The chemical problem at this site on S-adenosylmethionine decarboxylase from Pseudomonadota is that oily and charged groups sit side by side. The surface is largely helical, with leucine, phenylalanine, valine and alanine among aspartate, glutamate and lysine. A binder has to cover the nonpolar parts without stripping water from charges it cannot pair.

The target sequence is: MKRFAHSGLHLMANLHEVDPGLTLMTRVDDCQHFCRKVVSDAGLTIVGESFYGFGQGQGVTGALVLAESHLTIHTWPESRYVTLDVFVCNYQEDNSDKASHVFEAVIAAFSPGHVDRFEVQRA

The starting binder is a 121-residue nanobody (VHH): QVQLVESGGGLVQPGGSLRLSCAASGRTDGIYFLNWVRQPPGKGLEWVSGILLIVGDTTYADSVEGRFTIIRDNDKKMVYLQMTSLKTEDTAVYYCAKGYRYRGGYDFDYEGQGTQVTVSS

Folding the sequences together gives this model.
Amino acid sequence: MKRFAHSGLHLMANLHEVDPGLTLMTRVDDCQHFCRKVVSDAGLTIVGESFYGFGQGQGVTGALVLAESHLTIHTWPESRYVTLDVFVCNYQEDNSDKASHVFEAVIAAFSPGHVDRFEVQRA
Amino acid sequence: QVQLVESGGGLVQPGGSLRLSCAASGRTDGIYFLNWVRQPPGKGLEWVSGILLIVGDTTYADSVEGRFTIIRDNDKKMVYLQMTSLKTEDTAVYYCAKGYRYRGGYDFDYEGQGTQVTVSS
């Protein structure tokens, strides 16, 4: 098992062909509520958050600060596009399954037509 | 622990309508997605429609879009599938399932017996 403080898993996705009519794409409170719920239910600890909605059918930008990690999300309804980042630290325990669960659950919520997925080990 | 129980199936003619019900009991606070999936005779499981319960966003398979509507009633802990313009190809056992589609497959968790929908003349 990994035992270094800097060890972690960083998952990134570009979500394409997303329906701009989804509430998650434009409503900041709904996007924030969903992300919080998924992260908390996965057993990851939220220590801070900042979400901002651009209003009037425009996108949402947001971040959850987790204990030694983060989730970020940005939506572009005008481009039918979302970016998602999930990073977790694996110092005292392996959180990779939690990260993957959160990552895939958020992707699924946007029902994208196509997804570019990237994974980086932080060692 | 959540239990999902389907009902409302039956025999209908092509072009007809039917409304399926999914009753949820137990702890539902950890369920994000509820889906209707179906198994046509002699075929594998096929996803039909899904709803993201916390915000109400809905999605549909291409084969049913415009004909089926997934509806939630959080107060009654019910999700419905309103089916219209039914075709013989819609004949299947319908299941209510938690979980969601993954790349390369489905990860649906269903415990009910399903409800039979038969569309024939």
């Amino acid at each position: 098992m990994k035992r270094f403080a800097h060890s972690g898993l960083h998952l990134m996705a570009n979500l394409h062909e997303v329906d701009p009519g989804l509430t998650l794409m434009t409503r900041v409170d709904d996007c924030q509520h969903f992300c919080r719920k998924v992260v908390s239910d996965a057993g990851l600890t939220i220590v801070g958050e900042s979400f901002y909605g651009f209003g009037q059918g425009q996108g949402v930008t947001g971040a959850l600060v987790l204990a030694e990690s983060h989730l970020t999300i940005h939506t572009w309804p005008e481009s039918r596009y979302v970016t998602l980042d999930v990073f977790v630290c694996n110092y005292q325990e392996d959180n990779s399954d939690k990260a993957s669960h959160v990552f895939e659950a958020v992707i699924a919520a946007f029902s994208p037509g196509h997804v570019d997925r990237f994974e980086v080990q932080r060692a | 622990q959540v239990q999902l129980v389907e009902s409302g199936g039956g025999l209908v003619q092509p072009g007809g309508s039917l409304r399926l019900s999914c009753a949820a009991s137990g702890r539902t606070d950890g369920i994000y997605f509820l889906n209707w999936v179906r198994q046509p005779p002699g075929k594998g499981l096929e996803w039909v429609s899904g709803i993201l319960l916390i915000v109400g966003d809905t999605t549909y398979a291409d084969s049913v879009e415009g004909r089926f509507t997934i509806i939630r009633d959080n107060d009654k802990k019910m999700v419905y599938l309103q089916m219209t313009s039914l075709k013989t190809e819609d004949t299947a056992v319908y299941y209510c399932a938690k979980g969601y589609r993954y790349r390369g497959g489905y990860d649906f968790d269903y415990e009910g017996q399903g409800t039979q929908v038969t569309v024939s003349s």

Numbering runs sequentially along each chain and follows no antibody scheme. All structures here, and all verdicts on whether a mutation helps, hurts or leaves binding alone, are computed rather than measured.

In the starting model, the nanobody's CDR1 and CDR2 loops cover the helical surface around target Phe34 and Ala109, while CDR3 reaches target Glu104 and Arg117. Each mutant is built on and compared with the baseline, the best design up to that point.

## Mutant 1: position 102

With p.Tyr102Ile, predicted binding is essentially unchanged. This CDR3 tyrosine rests against target Glu104, whereas isoleucine finds no lasting partner, which suggests that the contact is worth little in this pose. The starting design remains the baseline.

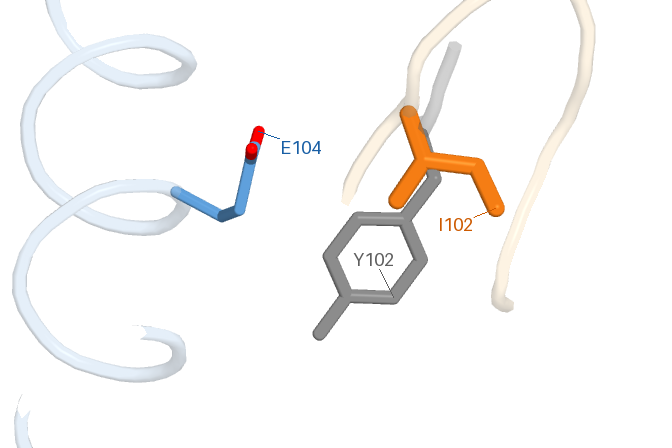
Binder mutation p.Tyr102Ile is shown with the old side chain in gray, the new one in orange and target Glu104 in blue. Here and below, any dashes link polar atoms that lie close in one sampled model; only those that persist from model to model count as bonds in the text.

## Mutant 2: position 29

The p.Asp29Tyr mutant underperforms in silico and is dropped. Binder Asp29, in CDR1, only grazes target Lys37, and the tyrosine version cannot be placed reliably on the target. Opposite charges attract without close contact, so losing the carboxylate may matter, though the added bulk could also be responsible.

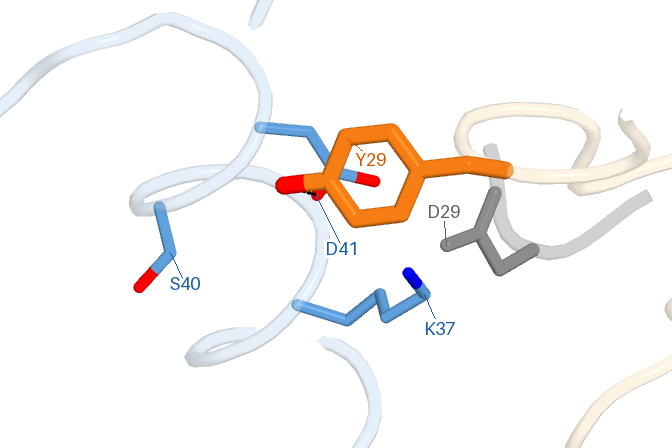
Binder mutation p.Asp29Tyr appears beside target Lys37, Ser40 and Asp41.

## Mutant 3: positions 32, 33 and 54

The combination p.Tyr32His + p.Phe33Gly + p.Ile54Asn is predicted to bind far worse. In the baseline, binder Tyr32 lies against target Lys37, Val38 and Asp41 and hydrogen bonds to that aspartate. Binder Phe33 covers target Ala108 and Ala109, and binder Ile54 meets target His33 and Lys37. The mutant has no dependable binding geometry, plausibly because so much nonpolar surface goes at once. No single mutation can be blamed, and none is kept.

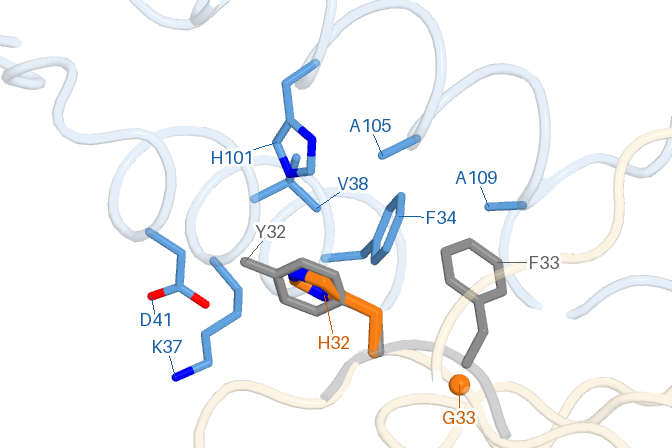
Binder mutations p.Tyr32His + p.Phe33Gly are laid onto the earlier design's pose, near target Phe34, Lys37, Val38, Asp41 and Ala109.

## Mutant 4: positions 55, 102 and 103

With p.Val55Lys + p.Tyr102Lys + p.Arg103Glu, the modelled interaction gets much weaker. Binder Arg103 sits close to target Arg117, so reversing its charge looks attractive on paper. However, lysines also replace binder Val55, which contacts target Leu24 and Asp30, and binder Tyr102, beside target Glu104. Burying a charge against the leucine could be costly, but the complex is too uncertain to show the new contacts, and the three effects cannot be separated. The baseline stands.

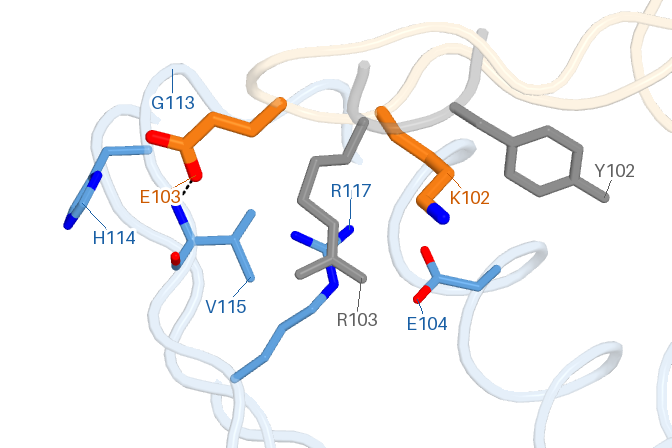
Binder mutations p.Arg103Glu + p.Tyr102Lys are drawn with target Glu104, Gly113, His114, Val115 and Arg117.

## Mutant 5: position 106

The p.Tyr106Asn mutant outperforms the baseline in silico by a wide margin. Neither side chain at this CDR3 position makes a persistent contact with the target, so the differences lie elsewhere. Binder Tyr102 now meets target Ala109 and hydrogen bonds to its backbone. Binder Tyr32 trades target Lys37 for Ala105, and binder Tyr100 lets go of target Glu104 and Ala108. One reading is that removing a bulky ring lets the loop settle differently. Asn106 is carried forward in the new baseline.

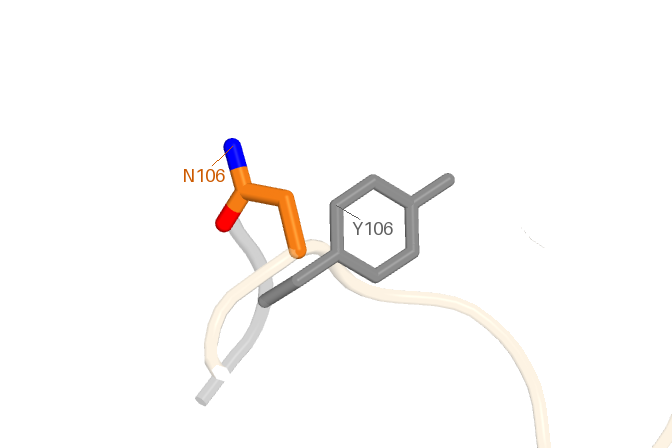
Binder mutation p.Tyr106Asn is shown with the old binder laid onto the new pose and no target residue near enough to draw.

## Mutant 6: positions 32, 54 and 55

Predicted binding is far worse for p.Tyr32Lys + p.Ile54Gln + p.Val55His. Baseline Tyr32 contacts target Phe34, Val38 and Ala105 and hydrogen bonds to Asp41. Binder Ile54 leans on target His33, Phe34 and Lys37, with binder Val55 against target Leu24 and Asp30. No convincing complex emerges for the mutant. The more polar replacements probably suit this largely nonpolar stretch poorly as a group, and all are discarded.

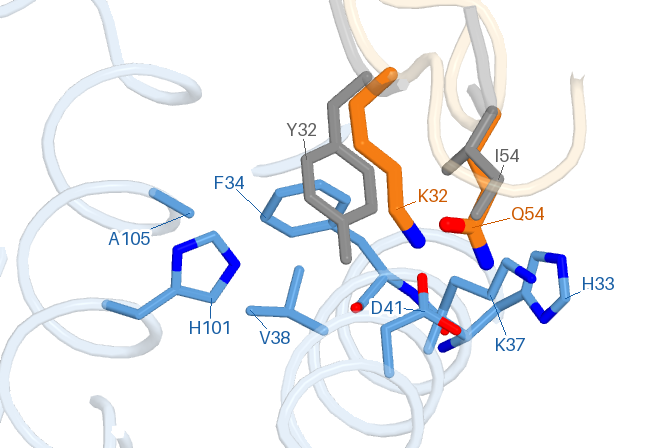
Binder mutations p.Tyr32Lys + p.Ile54Gln are superimposed on the earlier design's pose, with target His33, Phe34, Lys37, Val38 and Asp41.

## Mutant 7: position 59

The mutation p.Thr59Tyr makes the modelled interaction much weaker. Binder Thr59, at the end of CDR2, just brushes target Ser111. Tyrosine reaches target Leu22 and Ser111 and hydrogen bonds to the Ala109 backbone, while binder Tyr100 and Arg103 pick up target Ala105 and Gly113, respectively. Meanwhile, binder Tyr102 loses its contact and hydrogen bond with target Ala109. The two tyrosines may compete for one spot, so a new contact has to be weighed against what it displaces. Thr59 stays.

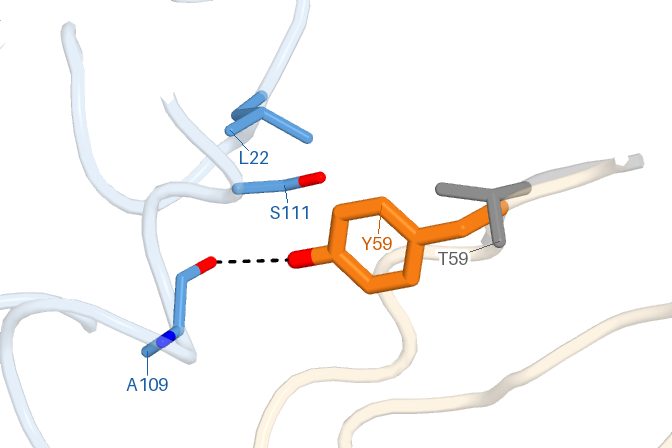
Binder mutation p.Thr59Tyr is seen with target Leu22, Ala109 and Ser111.

## Mutant 8: position 33

In silico, p.Phe33Trp underperforms badly. Where the phenylalanine covers target Ala108 and Ala109, tryptophan rests on Ala109 and hydrogen bonds to the Ala108 backbone. Binder Tyr100 gains target Ala108, and binder Tyr102 gains target Pro112 but gives up Ala109, hydrogen bond included. The larger ring may crowd its CDR3 neighbours at a cost that the new bond does not repay. The baseline is unchanged.

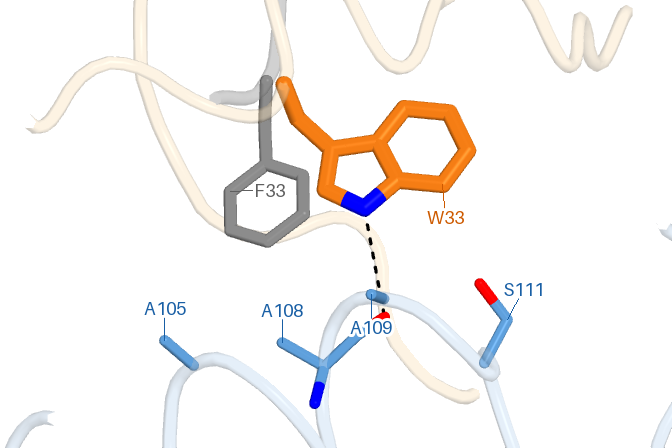
Binder mutation p.Phe33Trp is drawn alongside target Ala105, Ala108, Ala109 and Ser111.

## Mutant 9: position 33

The p.Phe33Val mutant is predicted to bind far worse and is set aside. Its placement on the target is unresolved, so there are no new contacts to read. Valine is nonpolar but short, and in this background it may be unable to replace the ring's coverage of target Ala108 and Ala109.

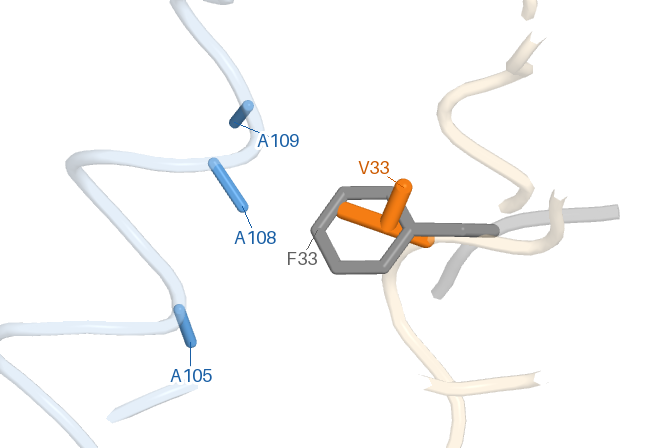
Binder mutation p.Phe33Val appears with target Ala105, Ala108 and Ala109.

## Mutant 10: position 54

With p.Ile54Gln, the modelled interaction gets far weaker. Isoleucine lies against target His33, Phe34 and Lys37, whereas the glutamine mutant yields no trustworthy pose. Aromatic rings and the hydrocarbon stem of a lysine probably suit a branched aliphatic group better than an amide. This also shows that one mutation from mutant 6 is damaging alone, without clearing the other two. Ile54 is retained.

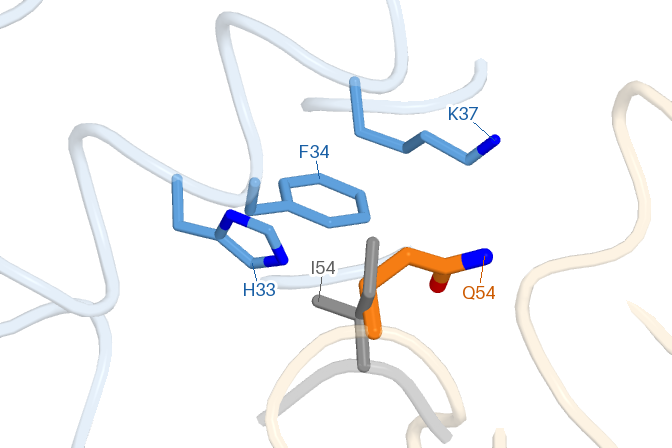
Binder mutation p.Ile54Gln is shown next to target His33, Phe34 and Lys37.

## Mutant 11: position 101

The p.Arg101Tyr mutant heavily underperforms in silico and is not kept. Binder Arg101, in CDR3, has only a glancing contact with target Ala108, and the mutant cannot be positioned with any certainty. The contacts do not explain so large a loss.

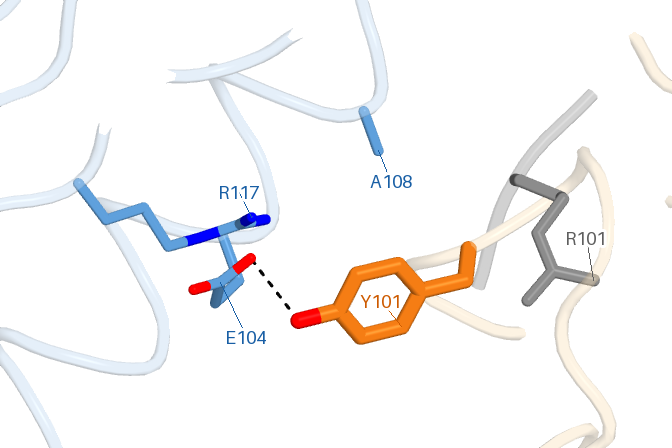
Binder mutation p.Arg101Tyr is pictured with target Glu104, Ala108 and Arg117.

## Mutant 12: position 52

The p.Leu52Asn mutant is predicted to bind better. The CDR2 leucine touches target Leu24, Phe34 and Ala109, and asparagine keeps only Phe34. Binder Phe33 now also reaches target Phe34, while binder Asp57 loses a hydrogen bond to the target Leu24 backbone. A polar replacement with fewer partners is not an obvious gain, but the smaller side chain may give the neighbouring ring room to settle. Asn52 joins Asn106 in the baseline.

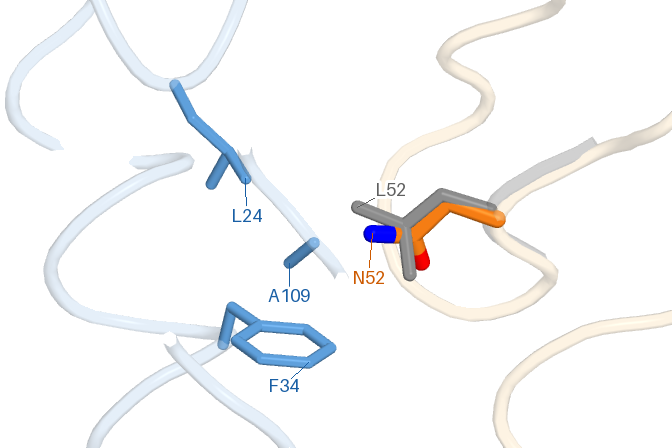
Binder mutation p.Leu52Asn is drawn with target Leu24, Phe34 and Ala109.

## Mutant 13: position 33

After p.Phe33Tyr, the modelled interaction is much weaker. Baseline Phe33 sits against target Phe34, Ala108 and Ala109, none of whose side chains can hydrogen bond. Tyrosine may therefore bury an unpaired hydroxyl, although the mutant gives no reliable complex in which to check this. The mutation is dropped.

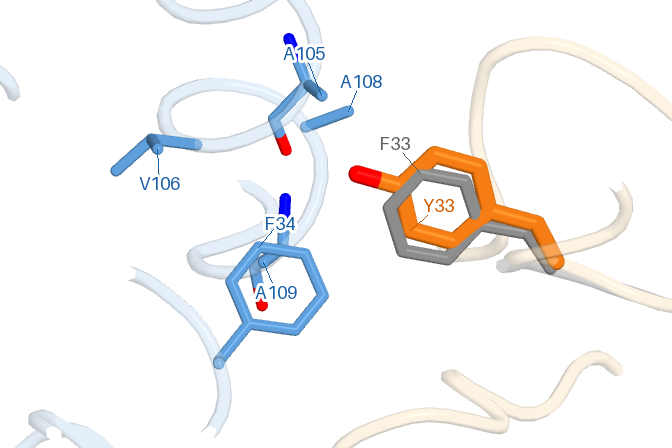
Binder mutation p.Phe33Tyr is laid onto the earlier design's pose, among target Phe34, Ala105, Val106, Ala108 and Ala109.

## Mutant 14: positions 33, 101 and 105

The combination p.Phe33Val + p.Arg101Val + p.Gly105Ser is predicted to bind far better. Binder Val33 keeps only target Ala109 of the ring's former partners. Binder Val101 skims target Ala108 as the arginine does, and neither glycine nor serine at binder position 105 holds on to the target. Elsewhere, binder Asp57 regains its hydrogen bond to the target Leu24 backbone, binder Thr59 settles against target Ser111, and binder Tyr100 hydrogen bonds to target His101.

Binder Tyr102 loses its contact and hydrogen bond with target Ala109, so that link, also lost in mutants 7 and 8, cannot be indispensable. Note too that p.Phe33Val is very harmful alone in mutant 9. Its effect may depend on Asn52 or the two CDR3 mutations, or those mutations may outweigh its cost. The credit goes to the set, and all three enter the baseline.

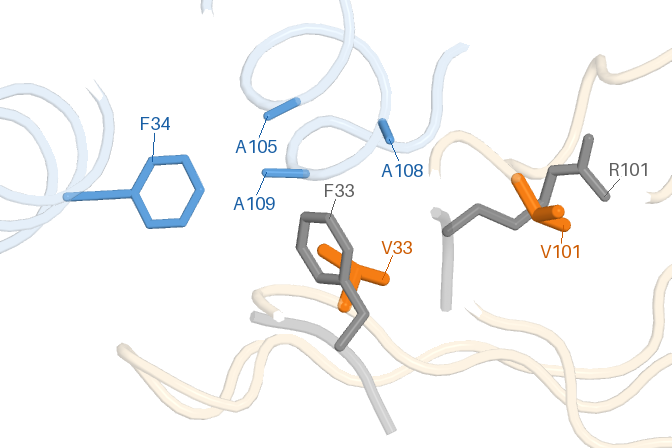
Binder mutations p.Phe33Val + p.Arg101Val are shown with target Phe34, Ala105, Ala108 and Ala109.

## Mutant 15: position 55

The p.Val55His mutant underperforms in silico by a large margin. Valine fits against target Leu24 and Asp30, while histidine leaves the binding mode undefined. A larger, more polar ring probably fits this spot poorly, which agrees with the losses in mutants 4 and 6, where lysine or histidine comes with other mutations. Val55 stays.

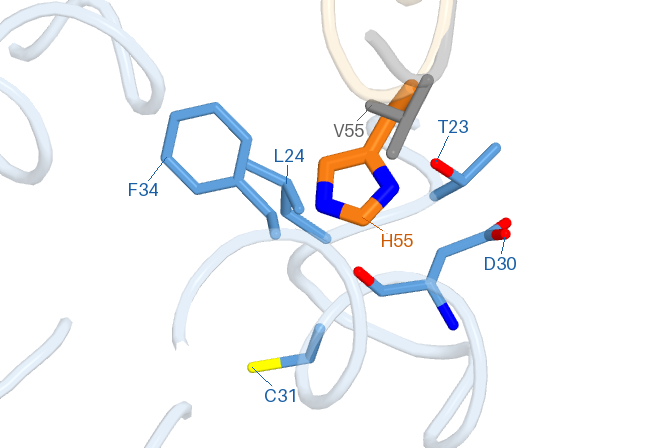
Binder mutation p.Val55His is overlaid on the earlier design's pose, near target Thr23, Leu24, Asp30, Cys31 and Phe34.

## The resulting design and what the target wants

The best design overall is mutant 14, which carries p.Phe33Val + p.Leu52Asn + p.Arg101Val + p.Gly105Ser + p.Tyr106Asn. It is predicted to bind far better than the starting nanobody, and its interface is modelled with confidence.

Its sequence is: QVQLVESGGGLVQPGGSLRLSCAASGRTDGIYVLNWVRQPPGKGLEWVSGINLIVGDTTYADSVEGRFTIIRDNDKKMVYLQMTSLKTEDTAVYYCAKGYVYRGSNDFDYEGQGTQVTVSS

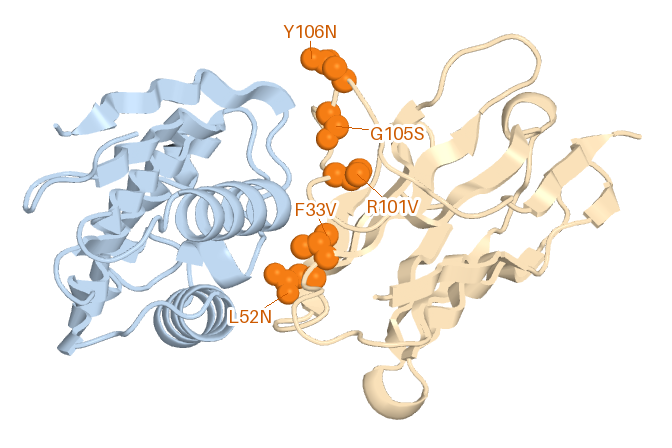
The whole final complex is shown with the target in pale blue, the binder in pale orange and the side chains that differ from the start as orange spheres.

The predictions favor nonpolar contact across the target's helices, supported by hydrogen bonds. Binder Tyr32 supplies both, lying against target Phe34, Lys37, Val38 and Ala105 while bonding to Asp41, though it is never mutated alone. Branched aliphatic side chains are favored at binder position 54, against target Phe34 and Lys37, and at position 55, against target Leu24 and Asp30. Asparagine does better than leucine at binder position 52. Binder position 33, over target Ala109, favors a purely nonpolar side chain whose size depends on context: phenylalanine in the earlier backgrounds, valine in the final combination.

Around this core, binder Asp57 hydrogen bonds to target Thr23 and the Leu24 backbone, and the compact binder Thr59 meets target Ser111. In CDR3, Tyr100 bonds to target His101, and Tyr102 lies across target Ile107, Ala108, Ser111, Pro112 and Val115 while bonding to Arg117. The backbones of binder Arg103 and Gly104 bond to target Ser111 and Pro112, respectively. Most of these roles are read from the final model and are not tested individually.

The predictions disfavor polar replacements at binder positions 54 and 55, tryptophan or tyrosine at 33, and tyrosine at 29, 59 or 101. They favor modest side chains in the parts of CDR3 that hardly meet the target: asparagine at 106, and valine at 101 with serine at 105 as part of the final set, probably because these let the contacting residues sit better.